# Design review: a nanobody against a spider Sm domain

The target is an Sm domain-containing protein from the spider Trichonephila clavata.

Target sequence: MSATVDNVPIVNPRPFLRSLVGKWVIMKLKWGLTLKGRLVISDQYVNIQLDLVEIYDGETLLSHTHTILIRCNSMVYIHELHDEECEKIVSNWQSRGEFHEIQQQG

Starting nanobody (VHH): QVQLQESGGGLVQAGGSLRLSCAASAALELFDFMGWYRQAPGKERAAAAAASSDGTTYAADSVKGRFTISRDNAKNTVYLQMNSLKPEDTAVYYCAALQLDLDAEFYWGQGTQVTVSS

Modelled complex:
Amino acid sequence: MSATVDNVPIVNPRPFLRSLVGKWVIMKLKWGLTLKGRLVISDQYVNIQLDLVEIYDGETLLSHTHTILIRCNSMVYIHELHDEECEKIVSNWQSRGEFHEIQQQG
Amino acid sequence: QVQLQESGGGLVQAGGSLRLSCAASAALELFDFMGWYRQAPGKERAAAAAASSDGTTYAADSVKGRFTISRDNAKNTVYLQMNSLKPEDTAVYYCAALQLDLDAEFYWGQGTQVTVSS
Repeated sequence: MSATVDNVPIVNPRPFLRSLVGKWVIMKLKWGLTLKGRLVISDQYVNIQLDLVEIYDGETLLSHTHTILIRCNSMVYIHELHDEECEKIVSNWQSRGEFHEIQQQG
Repeated sequence: QVQLQESGGGLVQAGGSLRLSCAASAALELFDFMGWYRQAPGKERAAAAAASSDGTTYAADSVKGRFTISRDNAKNTVYLQMNSLKPEDTAVYYCAALQLDLDAEFYWGQGTQVTVSS
């Protein structure tokens, strides 16, 4: 149970990650690639699950995937996407014909 | 350890075409993307084209409409068809693959030279 948070720094702690659950986030990987997706925290070991993921190098979209699960040690930083970027990624997933049509139309 | 081996580089006249190949030592389905980067003289390596696991393709604006990426899963090989080549496409082209697993890994090939003469 050493993963229980006793001292929480601003950028990495479990309470900060929990505050992002359900939100669109941007995550920087140690190779300089960027992931944009919706945050789902999957387990007590601080494994990070994103869904509806786009993979970027700078501004260049390289790939997308529905779900990833990675360890926190691959992450340089994570924060919430701004509203304009949220609109863009939602539009991208809508154009792929996935489940965004259901969420948008309601 | 995944190995990526590029081939098909060479010298070509402007307006010409070239097809690059990248053979992987593992099934292509293991990668969340596979694609091509290039590094022109004096410049940083930059993404040129990539494909997601579902076959959707992406390309940098500078090569859109000219470069087409494709894959042959039976041969574990990814191709880059380069048409309407320009002198500014001169670069070393690297095959790259990303596996987003618990221990995420990013793999590079050794590179293949493409030279486009005017």

The site has two parts. Target L61, L62, S63 and H64 offer a mix of hydrophobic surface and hydrogen-bonding groups to the binder's CDR1 and CDR2 loops. A hydrophobic patch including target W31, L33, I55, I68, L69 and I70, bordered by R71, receives CDR3.

All structures and outcomes here are computational predictions, with no experimental check. Each step mutates the template, meaning the best design so far, and is compared with it. Mutations always refer to the binder.

## CDR1 and CDR2 along target L61 to H64

Step 1 makes S52Q in CDR2, and the modelled interface deteriorates sharply. The serine rests against target S63, whereas the longer glutamine leaves the nanobody with no reliable placement, and so no contacts to explain the loss.

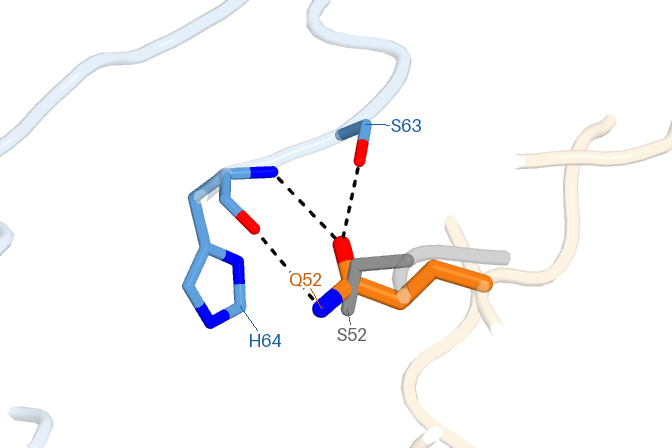
S52Q beside target S63 and H64, with the old side chain gray, the new one orange and target residues blue. In every panel, a dashed line is a polar contact in that particular model; the text goes by what most predictions agree on, which may be fewer bonds.

Step 2 pairs F33L in CDR1 with Y58P in CDR2 and is expected to hurt badly. Binder F33 lies against target L62 and S63, while binder Y58 covers target L61 to H64 and hydrogen-bonds to H64 and R96. With both aromatic rings gone, no dependable complex emerges.

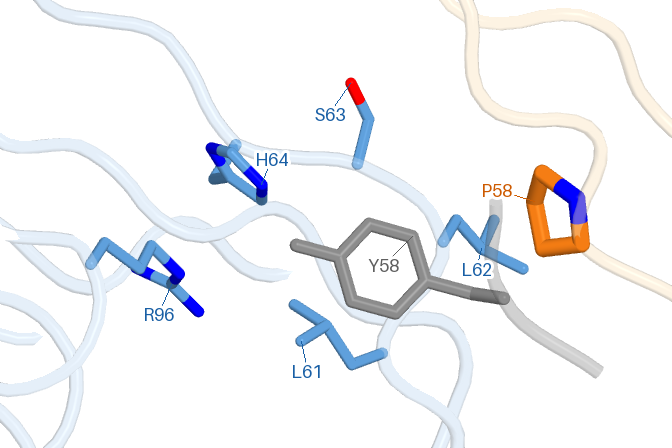
Y58P with target L61, L62, S63, H64 and R96.

In step 3, S52N with L98W in CDR3 leaves predicted binding about the same. The asparagine adds hydrogen bonds to target S63 and the H64 backbone. The tryptophan keeps the leucine's contacts with target W31 and L33 but misses I55. Binder L100 also leaves target L35 and I70, and binder L102 loses its backbone bond to target R71. Gains in one loop may offset losses in the other.

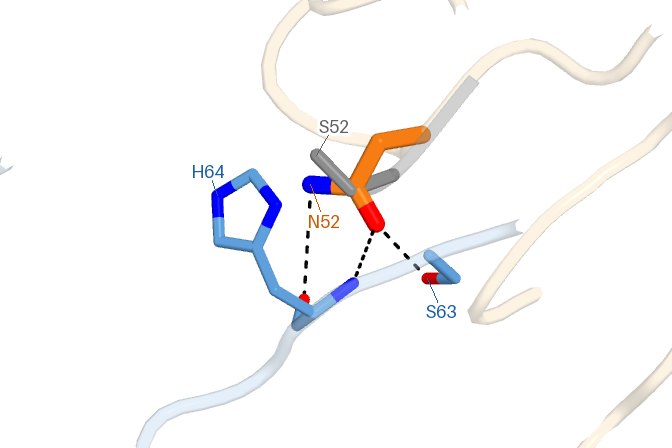
S52N next to target S63 and H64.

Combining F33L and S52I in step 4 is predicted to diminish binding greatly. Both original side chains touch target S63, and the variant has no trustworthy binding position. Either mutation could be responsible.

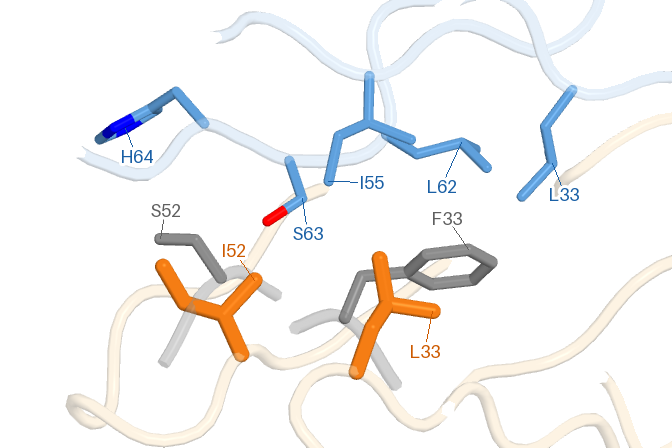
S52I and F33L among target L33, I55, L62, S63 and H64.

The step 5 variant, Y58L with D101E in CDR3, is expected to be a much weaker binder. Its placement is uncertain. Binder D101 only grazes target L69 and I70, so suspicion falls more on replacing the broad, hydrogen-bonding tyrosine with leucine, though neither change is isolated.

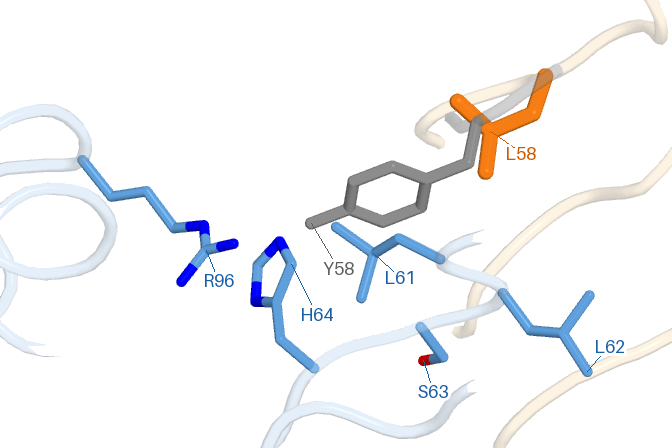
Y58L facing target L61 to H64 and R96.

Step 6 brings Y58D and, in CDR3, D103T, and the modelled interface deteriorates severely. The mutations remove the tyrosine ring and the charge behind binder D103's salt bridge to target R71. No convincing arrangement replaces those contacts.

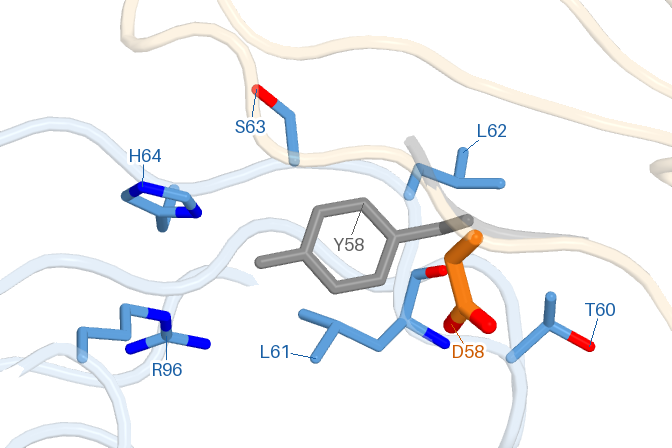
Y58D, overlaid on the earlier design's pose, with target T60 to H64 and R96.

S52Q returns in step 7 alongside T56S, a pair expected to hurt greatly. Binder T56 in CDR2 leans on target H64, and serine lacks its methyl group. The variant cannot be placed reliably, but that is already true of S52Q alone, so little is learned about position 56.

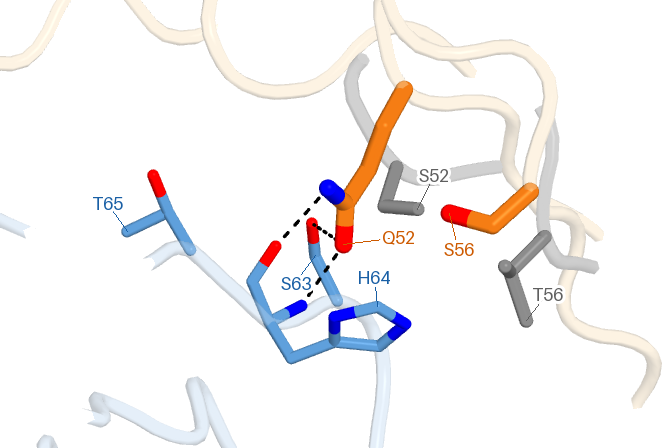
S52Q and T56S near target S63, H64 and T65.

Step 8 makes D32N in CDR1, and the modelled interface improves. The backbone hydrogen bond from this position to target S63 persists, while binder L100 loses target I55 and binder L102 loses its backbone bond to target R71. These contacts do not explain the gain, although shedding a negative charge with little change in shape may suit this surface. D32N is carried forward in the new template.

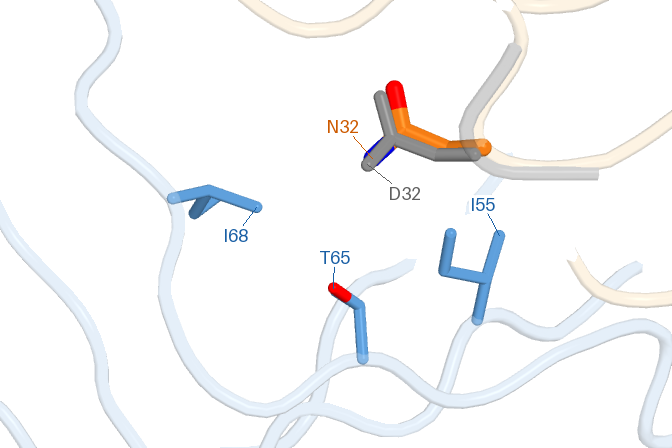
D32N with target I55, T65 and I68.

## CDR3 at target W31, and CDR2 at target L62

Step 9 changes CDR3 with A104I and E105S and is predicted to diminish binding sharply. The isoleucine retains the alanine's contacts with target W31 and I70 and reaches L29, while the serine gives up the glutamate's faint touch on W31. Binder L98 loses target W31, and binder L100 trades target L35 for I55. The extra bulk may disturb neighboring packing.

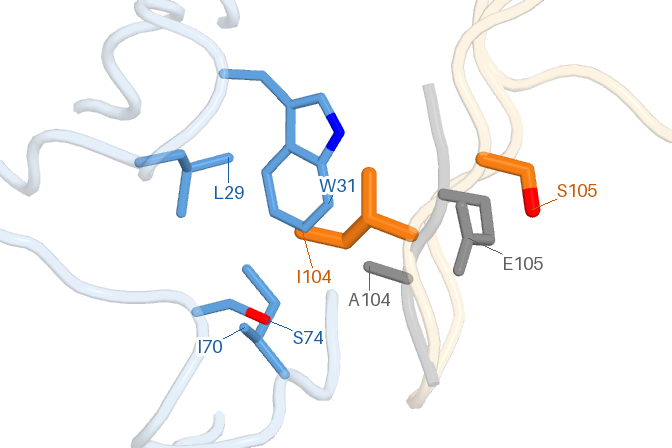
A104I and E105S with target L29, W31, I70 and S74.

With Y58N and A104I, the step 10 design is expected to be a weaker binder. The asparagine keeps target L61 and L62 and hydrogen-bonds to the L62 backbone, but gives up the tyrosine's hold on S63 and H64. The isoleucine again reaches target L29, as binder F33 and L100 lose target I55 and L35, respectively. The cost cannot be assigned to either mutation.

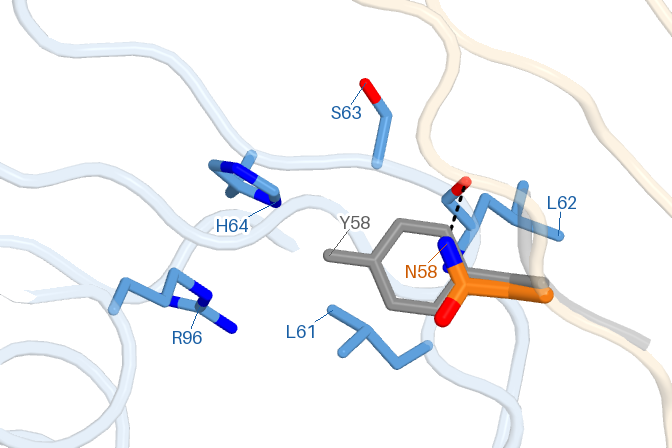
Y58N alongside target L61 to H64 and R96.

Step 11 joins S52Q to F106M in CDR3, and the modelled interface deteriorates greatly. The nanobody shifts, leaving its residue 52 on target L62 instead of S63. The methionine keeps target L33 but loses the phenylalanine's aromatic partner, target W31. Binder F33 comes away from target L33, I55 and S63, and new contacts by binder Y58 and L100 apparently do not compensate.

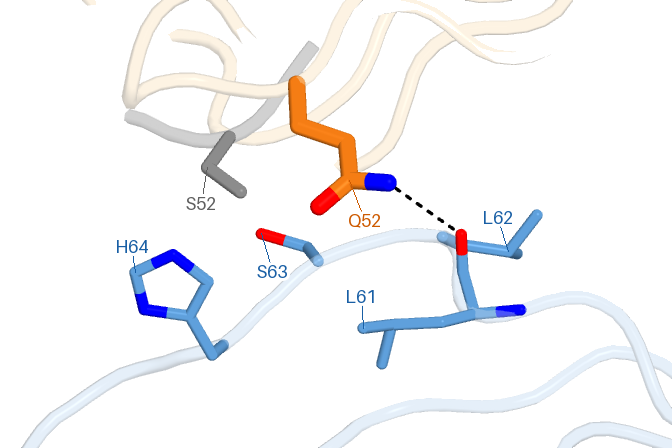
S52Q with target L61, L62, S63 and H64.

## The loops around target L33, I55 and S63

F33Y with S52Q, in step 12, is expected to hurt severely. In the template, binder F33 spans both parts of the site, touching target L33, I55, L62 and S63. The variant has no credible docking. An added hydroxyl may suit these mostly nonpolar neighbors poorly, but S52Q could account for the result.

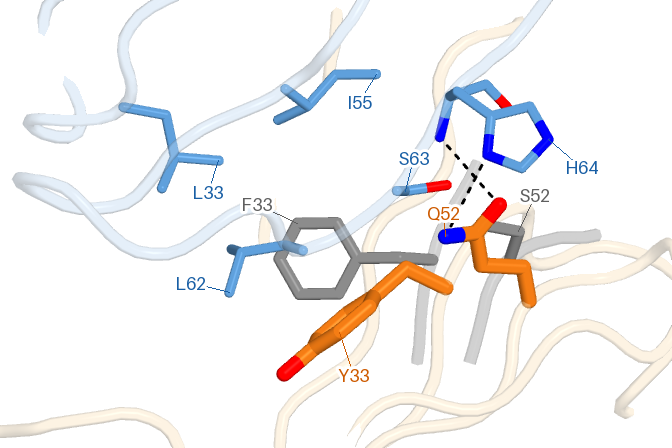
F33Y and S52Q amid target L33, I55, L62, S63 and H64.

Step 13 introduces S52Y and L98F, which are predicted to diminish binding steeply. Large rings replace the serine against target S63 and the leucine against target W31, L33 and I55. Crowding is plausible, but the complex is too uncertain to show it.

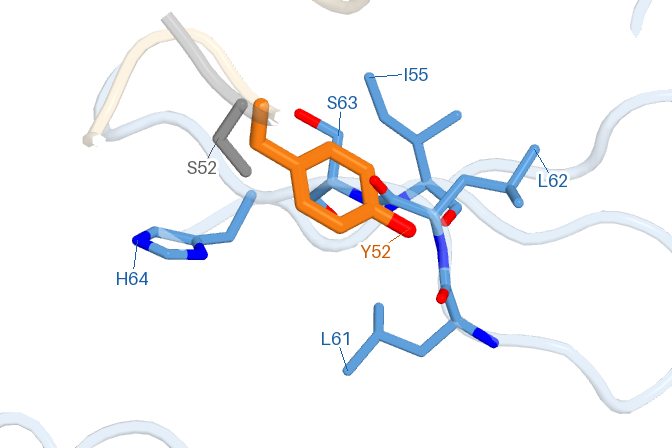
S52Y, superimposed on the earlier design's pose, with target I55 and L61 to H64.

A far weaker binder is expected from step 14, which combines F33R and A104D. Both put a charge where a nonpolar side chain meets hydrophobic surface: target L33, I55 and L62 for the first, and target W31 and I70 for the second. The cost of burying charges may explain why no reliable binding mode appears.

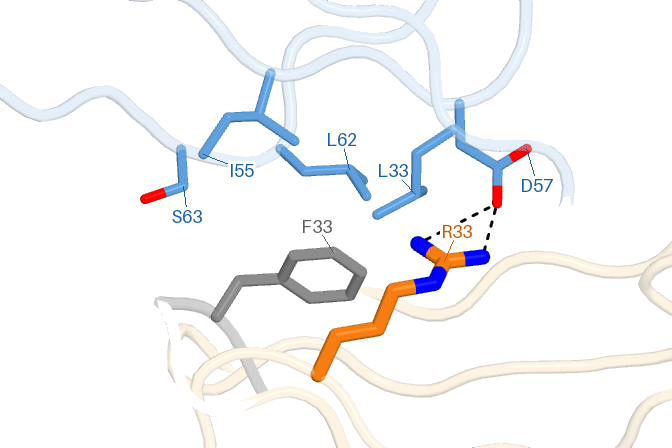
F33R near target L33, I55, D57, L62 and S63.

In step 15, A104I comes with F106M, and the modelled interface deteriorates. The isoleucine stays on target W31 and I70, but the methionine loses W31 and only brushes L33. Binder F33 leaves target L33 and I55, and binder L98 leaves target W31. The thinner hydrophobic packing seems to outweigh a new hydrogen bond from binder N32 to target S63.

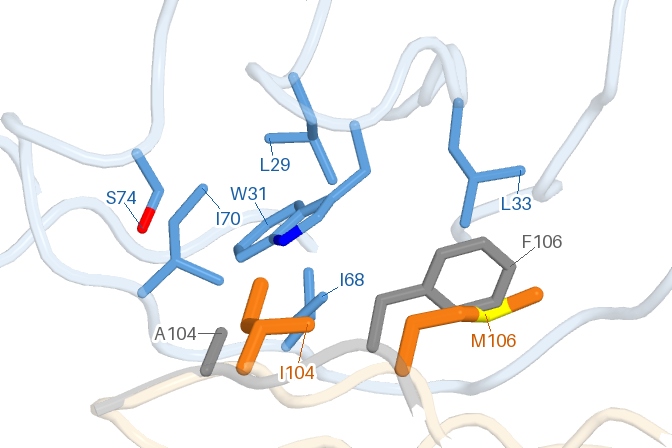
A104I and F106M with target L29, W31, L33, I68, I70 and S74.

Step 16, L30I in CDR1, is expected to make little difference. Neither side chain keeps a lasting contact with the target, and the template retains its leucine.

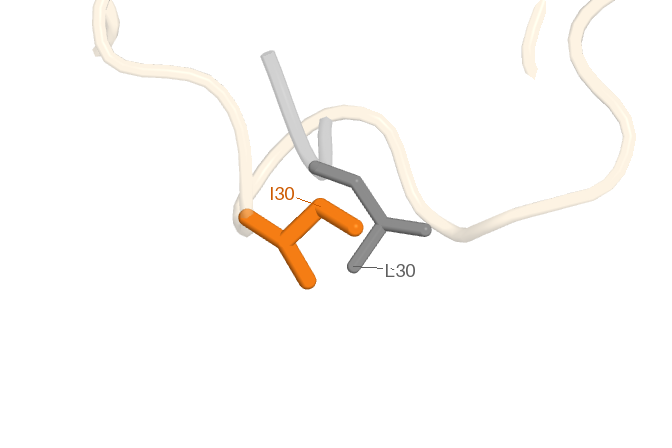
L30I, with no target residue close enough to draw.

Step 17 combines S52I and D101L and is expected to hurt heavily. Hydrophobic side chains replace the serine at target S63 and the aspartate skimming target L69 and I70. As with the earlier S52I variant, the binding position is unresolved, so the cause remains open.

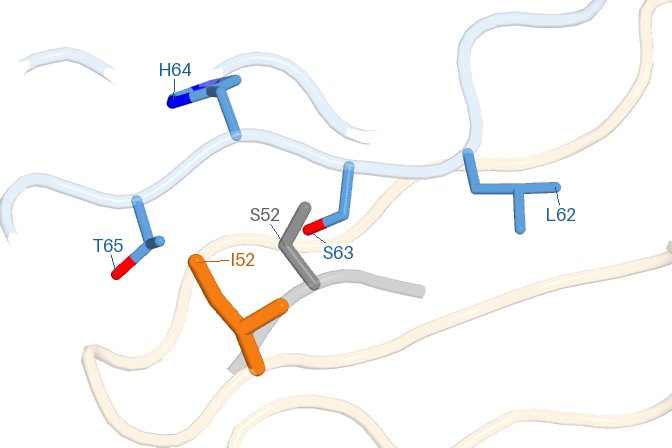
S52I beside target L62, S63, H64 and T65.

Step 18 pairs S52Q with Y58N and is predicted to boost binding. Where the serine only touches target S63, the glutamine also hydrogen-bonds to it and to the H64 backbone. The asparagine releases target S63 and H64, stays against L61 and L62, and bonds to the L62 backbone. Shrinking binder residue 58 plausibly makes room for Q52, which fares badly in every variant retaining Y58.

Elsewhere, binder N32 swaps its backbone bond to target S63 for another hydrogen bond to that residue, binder A47 meets target T60, and binder L102 regains its backbone bond to target R71. Binder F33 loses target I55, and binder D54 loses its bond to target H64. Both mutations are kept.

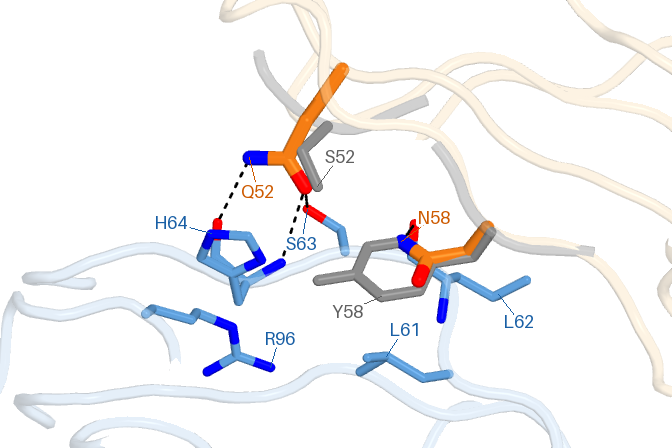
Y58N and S52Q with target L61 to H64 and R96.

## The whole interface

The best design carries D32N, S52Q and Y58N. It is expected to be a much stronger binder than the starting nanobody, with moderate confidence in its modelled interface.

Final sequence: QVQLQESGGGLVQAGGSLRLSCAASAALELFNFMGWYRQAPGKERAAAAAAQSDGTTNAADSVKGRFTISRDNAKNTVYLQMNSLKPEDTAVYYCAALQLDLDAEFYWGQGTQVTVSS

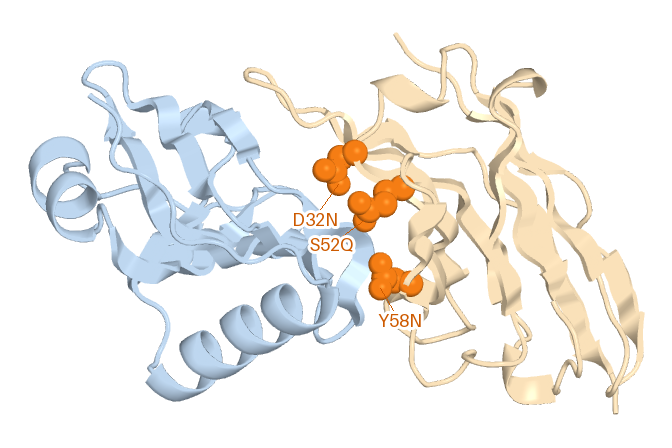
The final complex, with the target pale blue, the binder pale orange and the side chains that differ from the start as orange spheres.

Along target L61 to H64, the predictions favor neutral amides at binder positions 32, 52 and 58, hydrogen-bonding to target S63 and the neighboring backbone. They favor Q52 and N58 as a pair, since each appears otherwise only in poorer designs.

On the hydrophobic patch, the favored design keeps nonpolar side chains: binder F33 on target L33 and L62, binder L98, L100 and L102 across target L33, I55 and I68 to I70, and the binder's small A104 and aromatic F106 against target W31. It also retains binder D103's salt bridge to target R71 and the hydrogen bond from binder framework Y37 to target D57, though neither is tested alone.

The predictions disfavor Q52 beside Y58 in the binder. With less certainty, because these mutations come only in pairs, they also argue against bulky hydrophobic residues at 52, proline, leucine or aspartate at 58, added bulk or charge at 104, and replacing either F33 or F106.